The starting design is an 89-residue helical minibinder set against a DUF222 domain-containing protein from Frankiaceae. Its third and fourth helices cover a target loop, while its first reaches toward the target's N-terminal helix.

Target sequence: MHTNSRPDVETVETLLCKARRHGAGAPELARHRPDLVDLLNPPDGTSPKARALLAERIIRAAIDRLDPPADQAMRTLFGLTADTRRKSVAYRRDEAAYLMSITPGAFRRPHREGSMILDIAFEIVTADCPQR

Starting binder: MSIEEELEEAKRSWRRGYQPANFDRLTEEQREKIREFIREAKREGVPVDKDDVFYYAAYLVAKHGLKGRERQIALDKLAEEVDKIVAEV

This is the structural model for those sequences.
């Protein structure tokens, strides 16, 4: 039986939305989103770098469970590909929209970008992973 | 409850994962509730855009959500109906 330290979907979704700004790569998470790192991998004495790497792996694993092309679009949006690392969120959104064959405006709607991010949050929360 | 409070509750419901499931179409009762939400927001001077109306509509039809393609199809249908209502009102 798990304790009450388990993150909820709303909190995970909120922090994922904020993580779009700089991306979800481990260096970006460690620098800009230690709150998301702590939520996904509570401090346990291991280094912040190691915890950020684990947080990135958790996010990638959740994205990998999405159906194409949503998995590709979300890797792109969160800067988890070589050609999107350190690109602006506007650039990454445009590329994600292209992968979905829709306009950037259509991509930004709650039923597209919003629902895909919520799906990632659900995958994270519902994963039965002891190393979390 | 005020328009702003209803909208915040709808957005909270969305973030908790309550989204349309097995959505085929809005009922006429649901359409009229959405129209009245938009009209009341205009009367009170509360700015609502089509995404705000989408959240409200999703709240009206919310059940335990599907995942994957079936949910995306349901959400696309809902957004299309919402956008038509917003354009008409």
């Amino acid at each position: 039986m798990h304790t009450n330290s388990r993150p909820d979907v709303e909190t995970v979704e909120t922090l994922l939305c904020k993580a779009r700004r700089h991306g979800a790569g481990a260096p970006e998470l460690a620098r800009h989103r230690p709150d998301l790192v702590d939520l996904l991998n509570p401090p346990d004495g291991t280094s912040p770098k190691a915890r950020a790497l684990l947080a990135e792996r958790i996010i990638r694993a959740a994205i990998d469970r999405l159906d194409p092309p949503a998995d590709q679009a979300m890797r792109t949006l969160f800067g988890l590909t070589a050609d999107t690392r350190r690109k602006s969120v506007a650039y990454r959104r445009d590329e994600a929209a292209y992968l979905m064959s829709i306009t950037p405006g259509a991509f930004r709607r709650p039923h597209r970008e919003g629902s895909m991010i919520l799906d990632i949050a659900f995958e994270i929360v519902t994963a039965d992973c002891p190393q979390r | 409850m005020s328009i702003e409070e209803e909208l915040e509750e709808a957005k909270r419901s969305w973030r908790r994962g309550y989204q349309p499931a097995n959505f085929d179409r809005l009922t006429e009762e649901q359409r009229e509730k959405i129209r009245e939400f938009i009209r009341e927001a205009k009367r009170e001077g509360v700015p609502v855009d089509k995404d705000d109306v989408f959240y409200y509509a999703a709240y009206l039809v919310a059940k335990h959500g599907l995942k994957g393609r079936e949910r995306q199809i349901a959400l696309d249908k809902l957004a299309e109906e919402v956008d038509k209502i917003v354009a008409e009102v």

The binder's Phe54, Tyr55, Leu75 and Ala79 gather around Pro110 and His111 in that loop, flanked by salt bridges. All structures and binding effects here are computed rather than measured, so they may be mistaken. Each round alters the working design, meaning the best binder so far.

Binder Phe54 rests against target Pro110 and His111. Does p.Phe54Tyr gain or lose affinity? It loses predicted affinity, and the variant cannot be placed reliably. The added hydroxyl may be hard to accommodate against these rings.

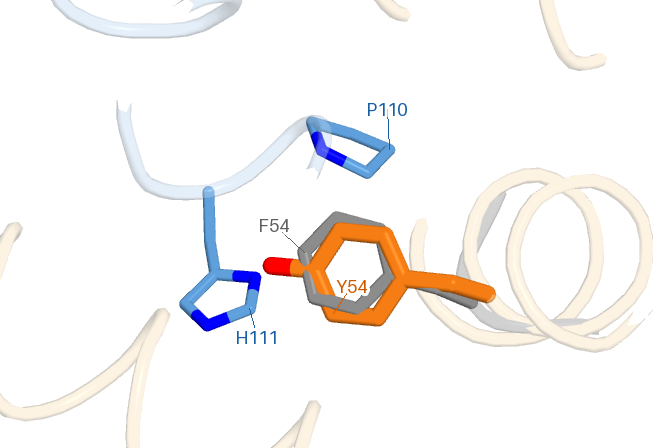
The p.Phe54Tyr change beside target Pro110 and His111, with the old side chain gray, the new one orange and target residues blue. The close-ups each come from a single predicted structure, whose polar contacts are dashed; a bond that most other predictions lack is treated as absent in the text.

Binder Arg71 bonds to target Asp119 and the Ser115 backbone, and Ala79 touches target His111. Tighter or looser after p.Arg71Asn/p.Ala79Glu? Looser, in the prediction, with no dependable pose. Either a lost salt bridge or crowding at His111 could be responsible.

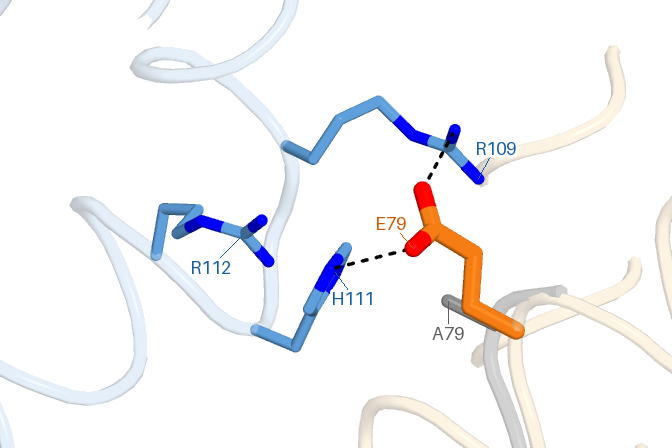
The p.Ala79Glu change with target Arg109, His111 and Arg112.

Binder Gln19 grazes target Leu118, while Lys63 has no lasting contact. True or false: p.Gln19Ile/p.Lys63Glu makes little difference? False; predicted binding improves, and both changes are kept. Neither new residue holds the target, so the effect may be indirect. Binder Arg15 now forms a salt bridge with target Glu13, though some packing is lost.

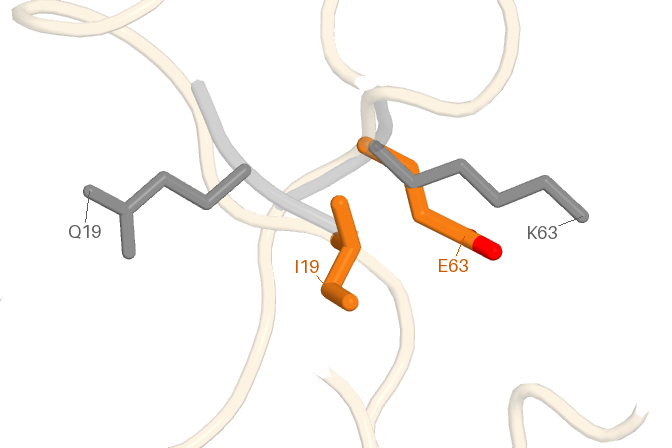
The p.Gln19Ile/p.Lys63Glu changes, with the old binder laid onto the new pose.

Binder Ser13 and Arg39 have no steady target partners. Is complex formation favored by p.Ser13Ala/p.Arg39Glu? It is predicted to be disfavored. Binder Arg16 pairs with target Glu10 and Leu75 regains target His111, but the binder's Arg15 loses its bridge, perhaps a poor trade.

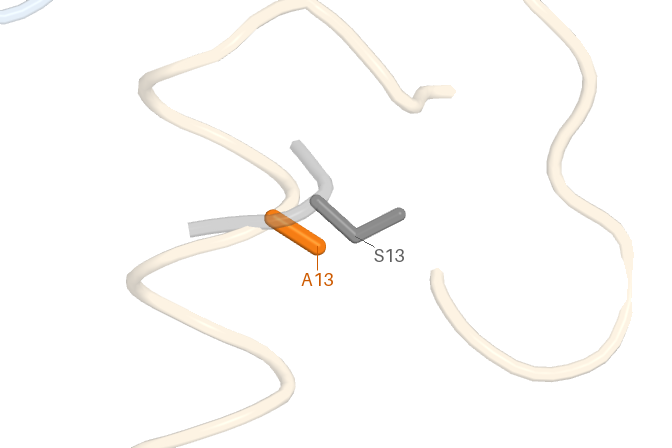
A close-up of p.Ser13Ala.

Binder Tyr18 brushes target Asp119 and Phe122, while Arg25 and Ala62 make no regular contact. What happens to affinity with p.Tyr18Leu/p.Arg25Lys/p.Ala62Gly? Computed affinity rises, and all three join the working design. None steadily touches the target, leaving the gain unexplained.

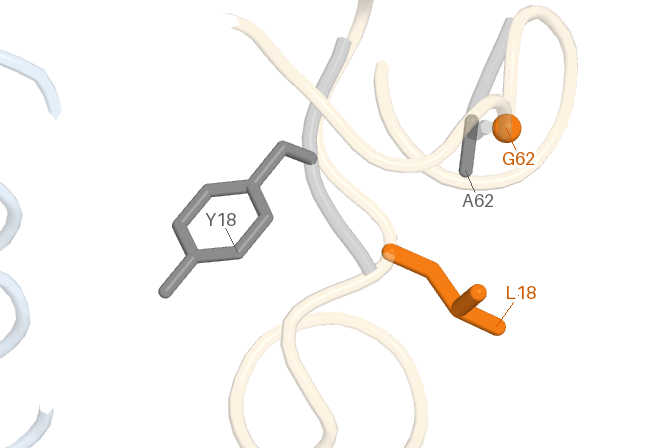
The p.Tyr18Leu/p.Ala62Gly changes, with the old binder laid onto the new pose.

Binder Leu75 now only skims target His111 and Ser115. Does p.Leu75His improve or spoil binding? It spoils modelled binding. The histidine packs against both and hydrogen-bonds to Ser115, and contacts appear elsewhere, but binder Arg15 loses its bridge again. Partly burying a polar ring may cost more than it returns.

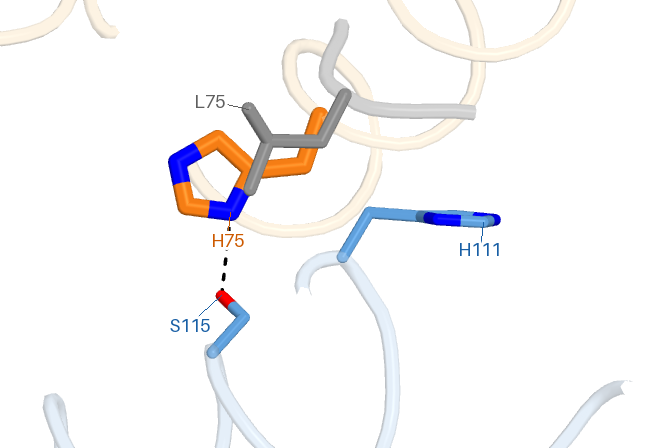
The p.Leu75His change with target His111 and Ser115.

Binder Asp51 pairs with target Arg109 and, like Phe54, leans on target Pro110. Is it true that p.Asp51Ile/p.Phe54Arg matters little? No; predicted binding deteriorates sharply, and no trustworthy pose emerges. Removing an acid and adding a positive charge probably suits this arginine-rich loop badly.

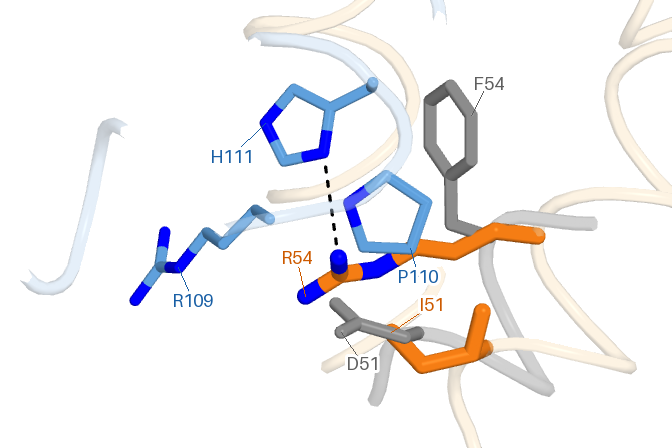
The p.Asp51Ile/p.Phe54Arg changes with target Arg109, Pro110 and His111.

Binder Ile19 lies just within reach of target Leu118, and Phe54 covers target Pro110 and His111. Does p.Ile19Val/p.Phe54Met gain or lose affinity? It is expected to lose. Valine has no steady contact, methionine keeps only His111, and binder Trp14 loses packing. A flat ring may span the loop better, although the changes are not separated.

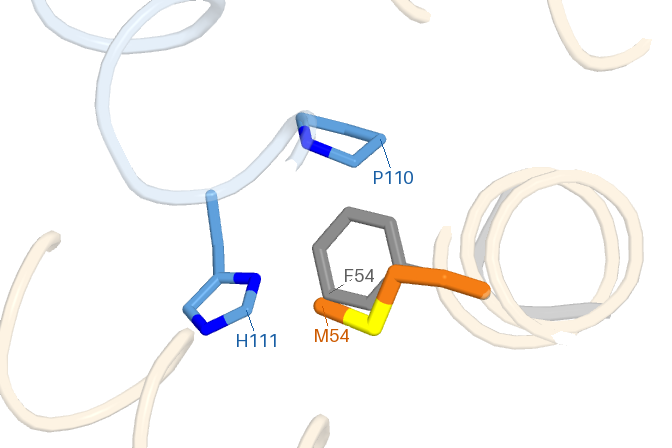
The p.Phe54Met change with target Pro110 and His111.

Binder Asp51 meets target Arg109 and Pro110. Tighter or looser after p.Asp51Phe? Much looser, by prediction, with no reliable placement. This change stands alone, suggesting that a bulky ring cannot replace a small acid facing the arginine.

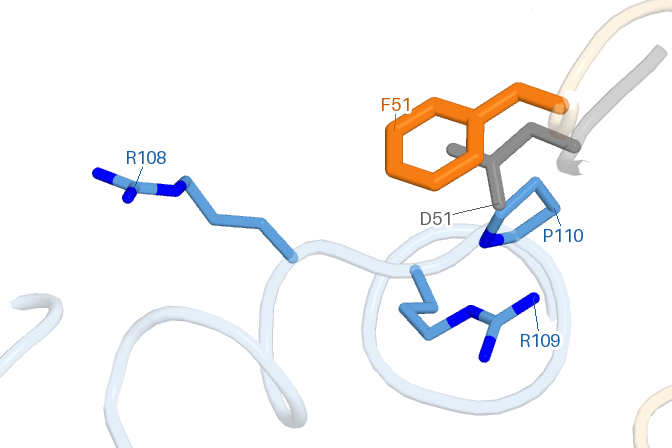
The p.Asp51Phe change with target Arg108, Arg109 and Pro110.

Binder Glu4 and Ser13, in the first helix, lack steady target contacts. Does p.Glu4Lys/p.Ser13Ala favor or disfavor the complex? It favors it in the prediction, and both are kept. No new contact explains this, though alanine may steady the helix. The earlier setback involving p.Ser13Ala may therefore have come from p.Arg39Glu.

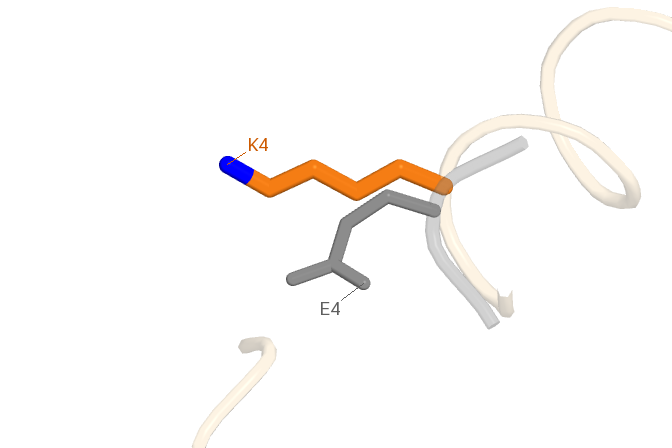
A close-up of p.Glu4Lys.

Binder Arg15 engages target Glu10, Glu13 and Thr14, Arg69 grazes target Asp67 and Pro68, and Arg71 pairs with target Asp119. How does affinity respond to p.Arg15Glu/p.Arg69Asn/p.Arg71Tyr? Computed affinity falls steeply, and the pose becomes uncertain. Stripping positive charges from opposite these acids, and adding a negative one, is a likely cause.

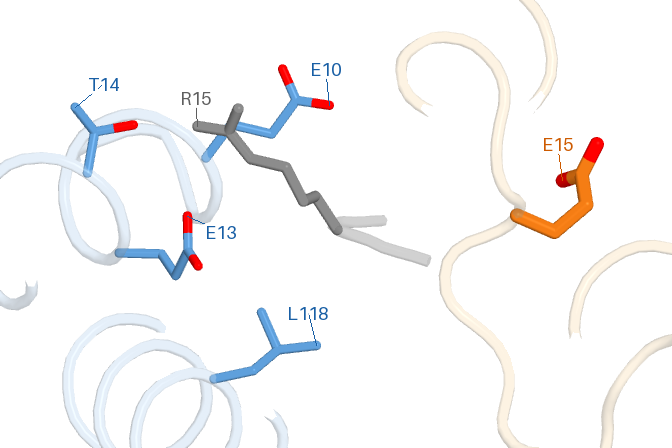
The p.Arg15Glu change laid onto the earlier pose, with target Glu10, Glu13 and Thr14.

Binder Trp14 lies against target Ser115, and Asp76 pairs with target Arg112. Does p.Trp14Phe/p.Asp76Ser help or hurt? It hurts predicted binding badly. Phenylalanine only brushes target Pro110 and Leu118, and serine hardly reaches target His111. Lost packing and the lost salt bridge could both contribute.

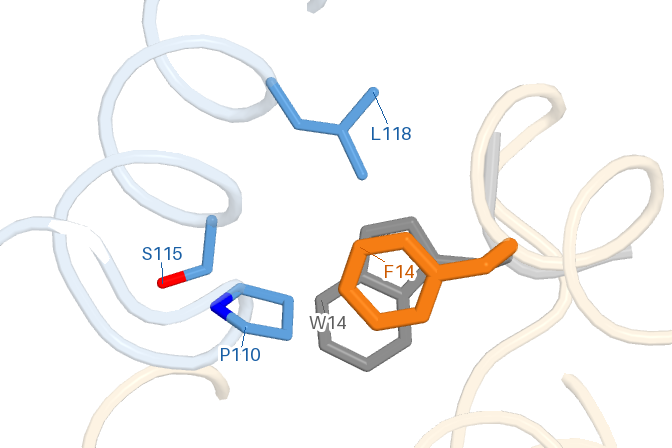
The p.Trp14Phe change with target Pro110, Ser115 and Leu118.

Binder Lys50 presses against target Arg109 despite their like charges, while Asp76 bridges to target Arg112. True or false: p.Lys50Glu/p.Asp76Ser leaves binding much the same? False; modelled binding weakens. The glutamate scarcely meets Arg109, so it apparently supplies no bridge to replace the one lost with the aspartate.

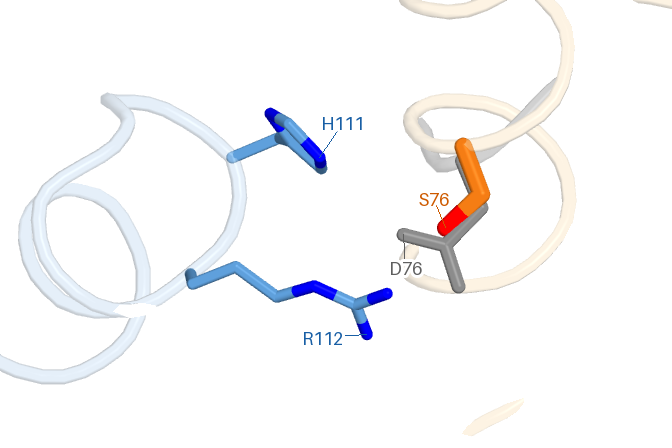
The p.Asp76Ser change with target His111 and Arg112.

Binder Asp83 also pairs with target Arg109, and Trp14 rests on target Ser115. Is affinity gained or lost with p.Trp14Phe/p.Asp83Ala? Much is lost, by prediction, and no convincing pose remains. The smaller ring, the missing acid or both could be to blame.

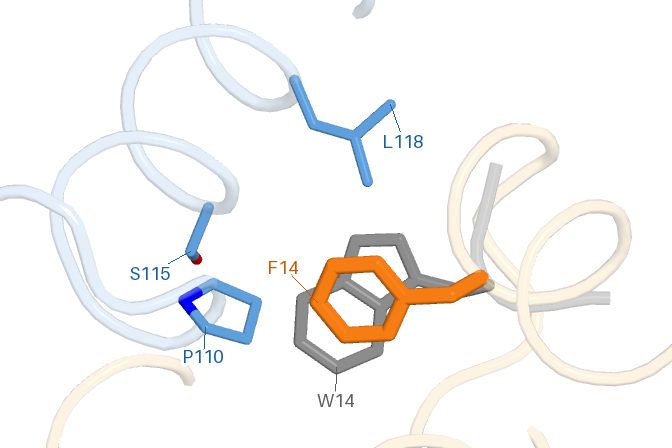
A view of p.Trp14Phe beside target Pro110, Ser115 and Leu118.

Binder Leu66 sits in a loop without a steady target partner. Tighter or looser after p.Leu66Glu? Much tighter, as computed, and the change is kept. The glutamate finds no partner either, but neighboring Lys67 now packs against the target's own Leu66. A polar residue here may help position the binder's loop.

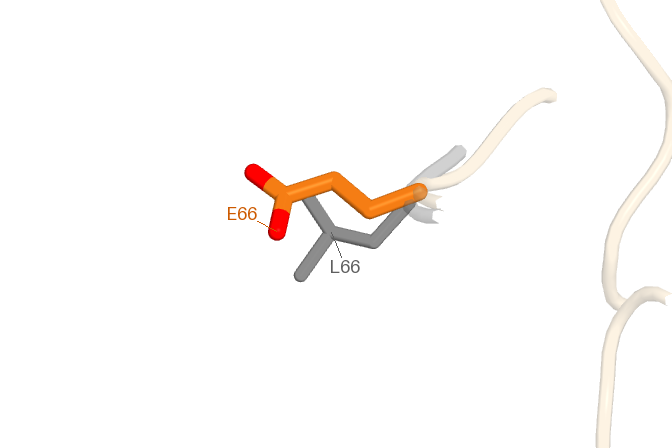
A close-up of the binder's p.Leu66Glu change.

Binder Lys67 lies along target Leu66 and Asp119 and pairs with Glu123, whereas binder Arg12 has no lasting contact. Is the complex favored or disfavored by p.Arg12Tyr/p.Lys67Asp? Strongly disfavored, in the prediction, with no dependable pose. The target's acids plausibly repel the aspartate, though the tyrosine may contribute.

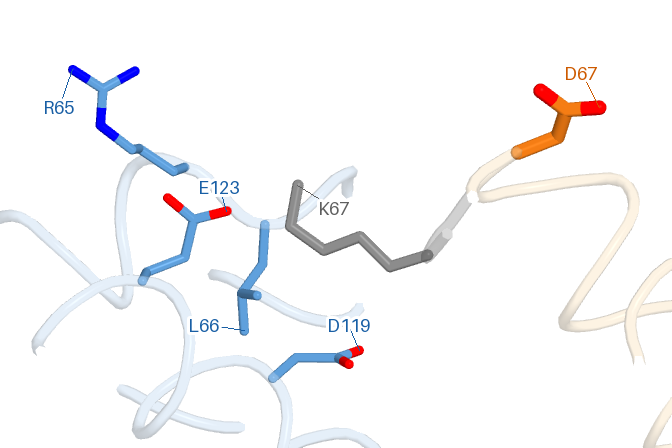
The p.Lys67Asp change laid onto the earlier pose, with target Leu66, Asp119 and Glu123.

Binder Trp14 still sits against target Ser115. What does p.Trp14Phe alone do to affinity? Predicted affinity drops sharply. The smaller ring merely skims target Pro110 and Leu118, and binder Arg15 and Lys67 lose contacts too. Tryptophan's bulk seems to seat the wider interface, and its loss could account for both earlier results involving this change.

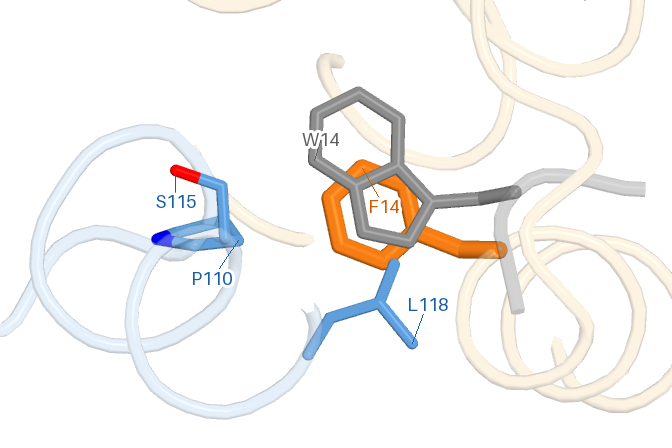
The lone p.Trp14Phe change with target Pro110, Ser115 and Leu118.

Binder Ile19 makes glancing contact with target Leu118. Does p.Ile19Glu improve or spoil binding? It spoils modelled binding severely. The glutamate holds nothing steadily, and binder Arg15 and Lys67 shed contacts. A negative charge may be unwelcome near the target's nonpolar Leu118 and acidic Asp119.

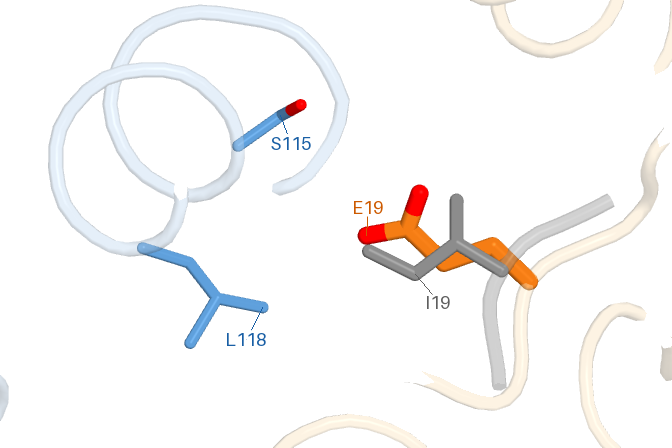
The p.Ile19Glu change with target Ser115 and Leu118.

Binder Arg15 holds target Glu10, Glu13 and Thr14, Asp51 pairs with target Arg109, and Gln72 hydrogen-bonds to the target's His111 backbone. True or false: p.Arg15Tyr/p.Asp51Tyr/p.Gln72Thr has little effect? False; predicted binding is far weaker, and the placement is unclear. Giving up polar partnerships across the interface probably explains it, but no single change can be blamed.

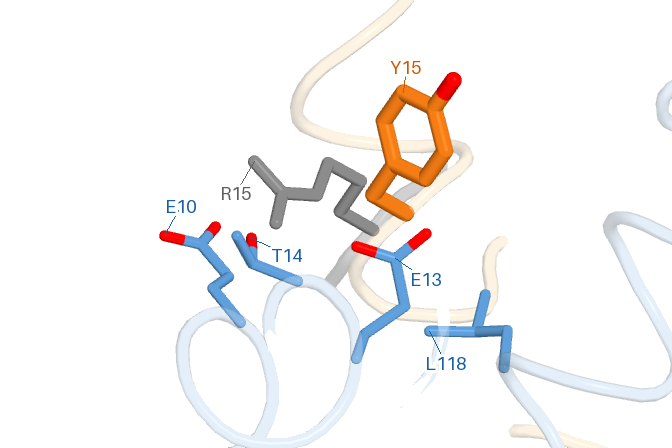
The p.Arg15Tyr change laid onto the earlier pose, with target Glu10, Glu13 and Thr14.

The best design overall carries p.Glu4Lys/p.Ser13Ala/p.Tyr18Leu/p.Gln19Ile/p.Arg25Lys/p.Ala62Gly/p.Lys63Glu/p.Leu66Glu. It has a confidently modelled interface and is predicted to bind far better than the start.

Final binder: MSIKEELEEAKRAWRRGLIPANFDKLTEEQREKIREFIREAKREGVPVDKDDVFYYAAYLVGEHGEKGRERQIALDKLAEEVDKIVAEV

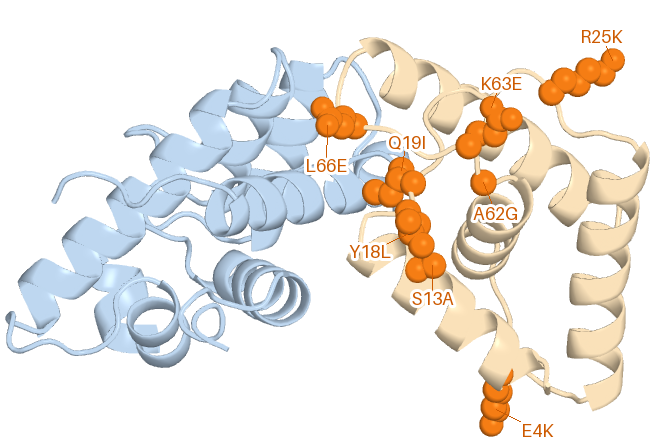
The final complex, with the target pale blue, the binder pale orange and side chains that differ from the start as orange spheres.

Against this target, the predictions favor matching charge patch by patch. Binder acids Asp51, Asp76 and Asp83 face target Arg109 and Arg112, with the clearest evidence for Asp51. The binder's positive Arg15, Lys67 and Arg71 meet target Glu13, Glu123 and Asp119 respectively, though each is only tested alongside other changes. Between these patches, the binder does best with a large Trp14 on target Ser115, and with Phe54 and a nonpolar Leu75 over the target's Pro110 and His111 loop.

The predicted gains all come from positions without steady target contact, most strikingly binder Glu66, so the surrounding loops and surface look like the places to explore. The predictions argue against shrinking binder Trp14, putting a bulky nonpolar group at 51, adding polarity at 54 or 75, placing an acid at 19, or giving up the established salt bridges.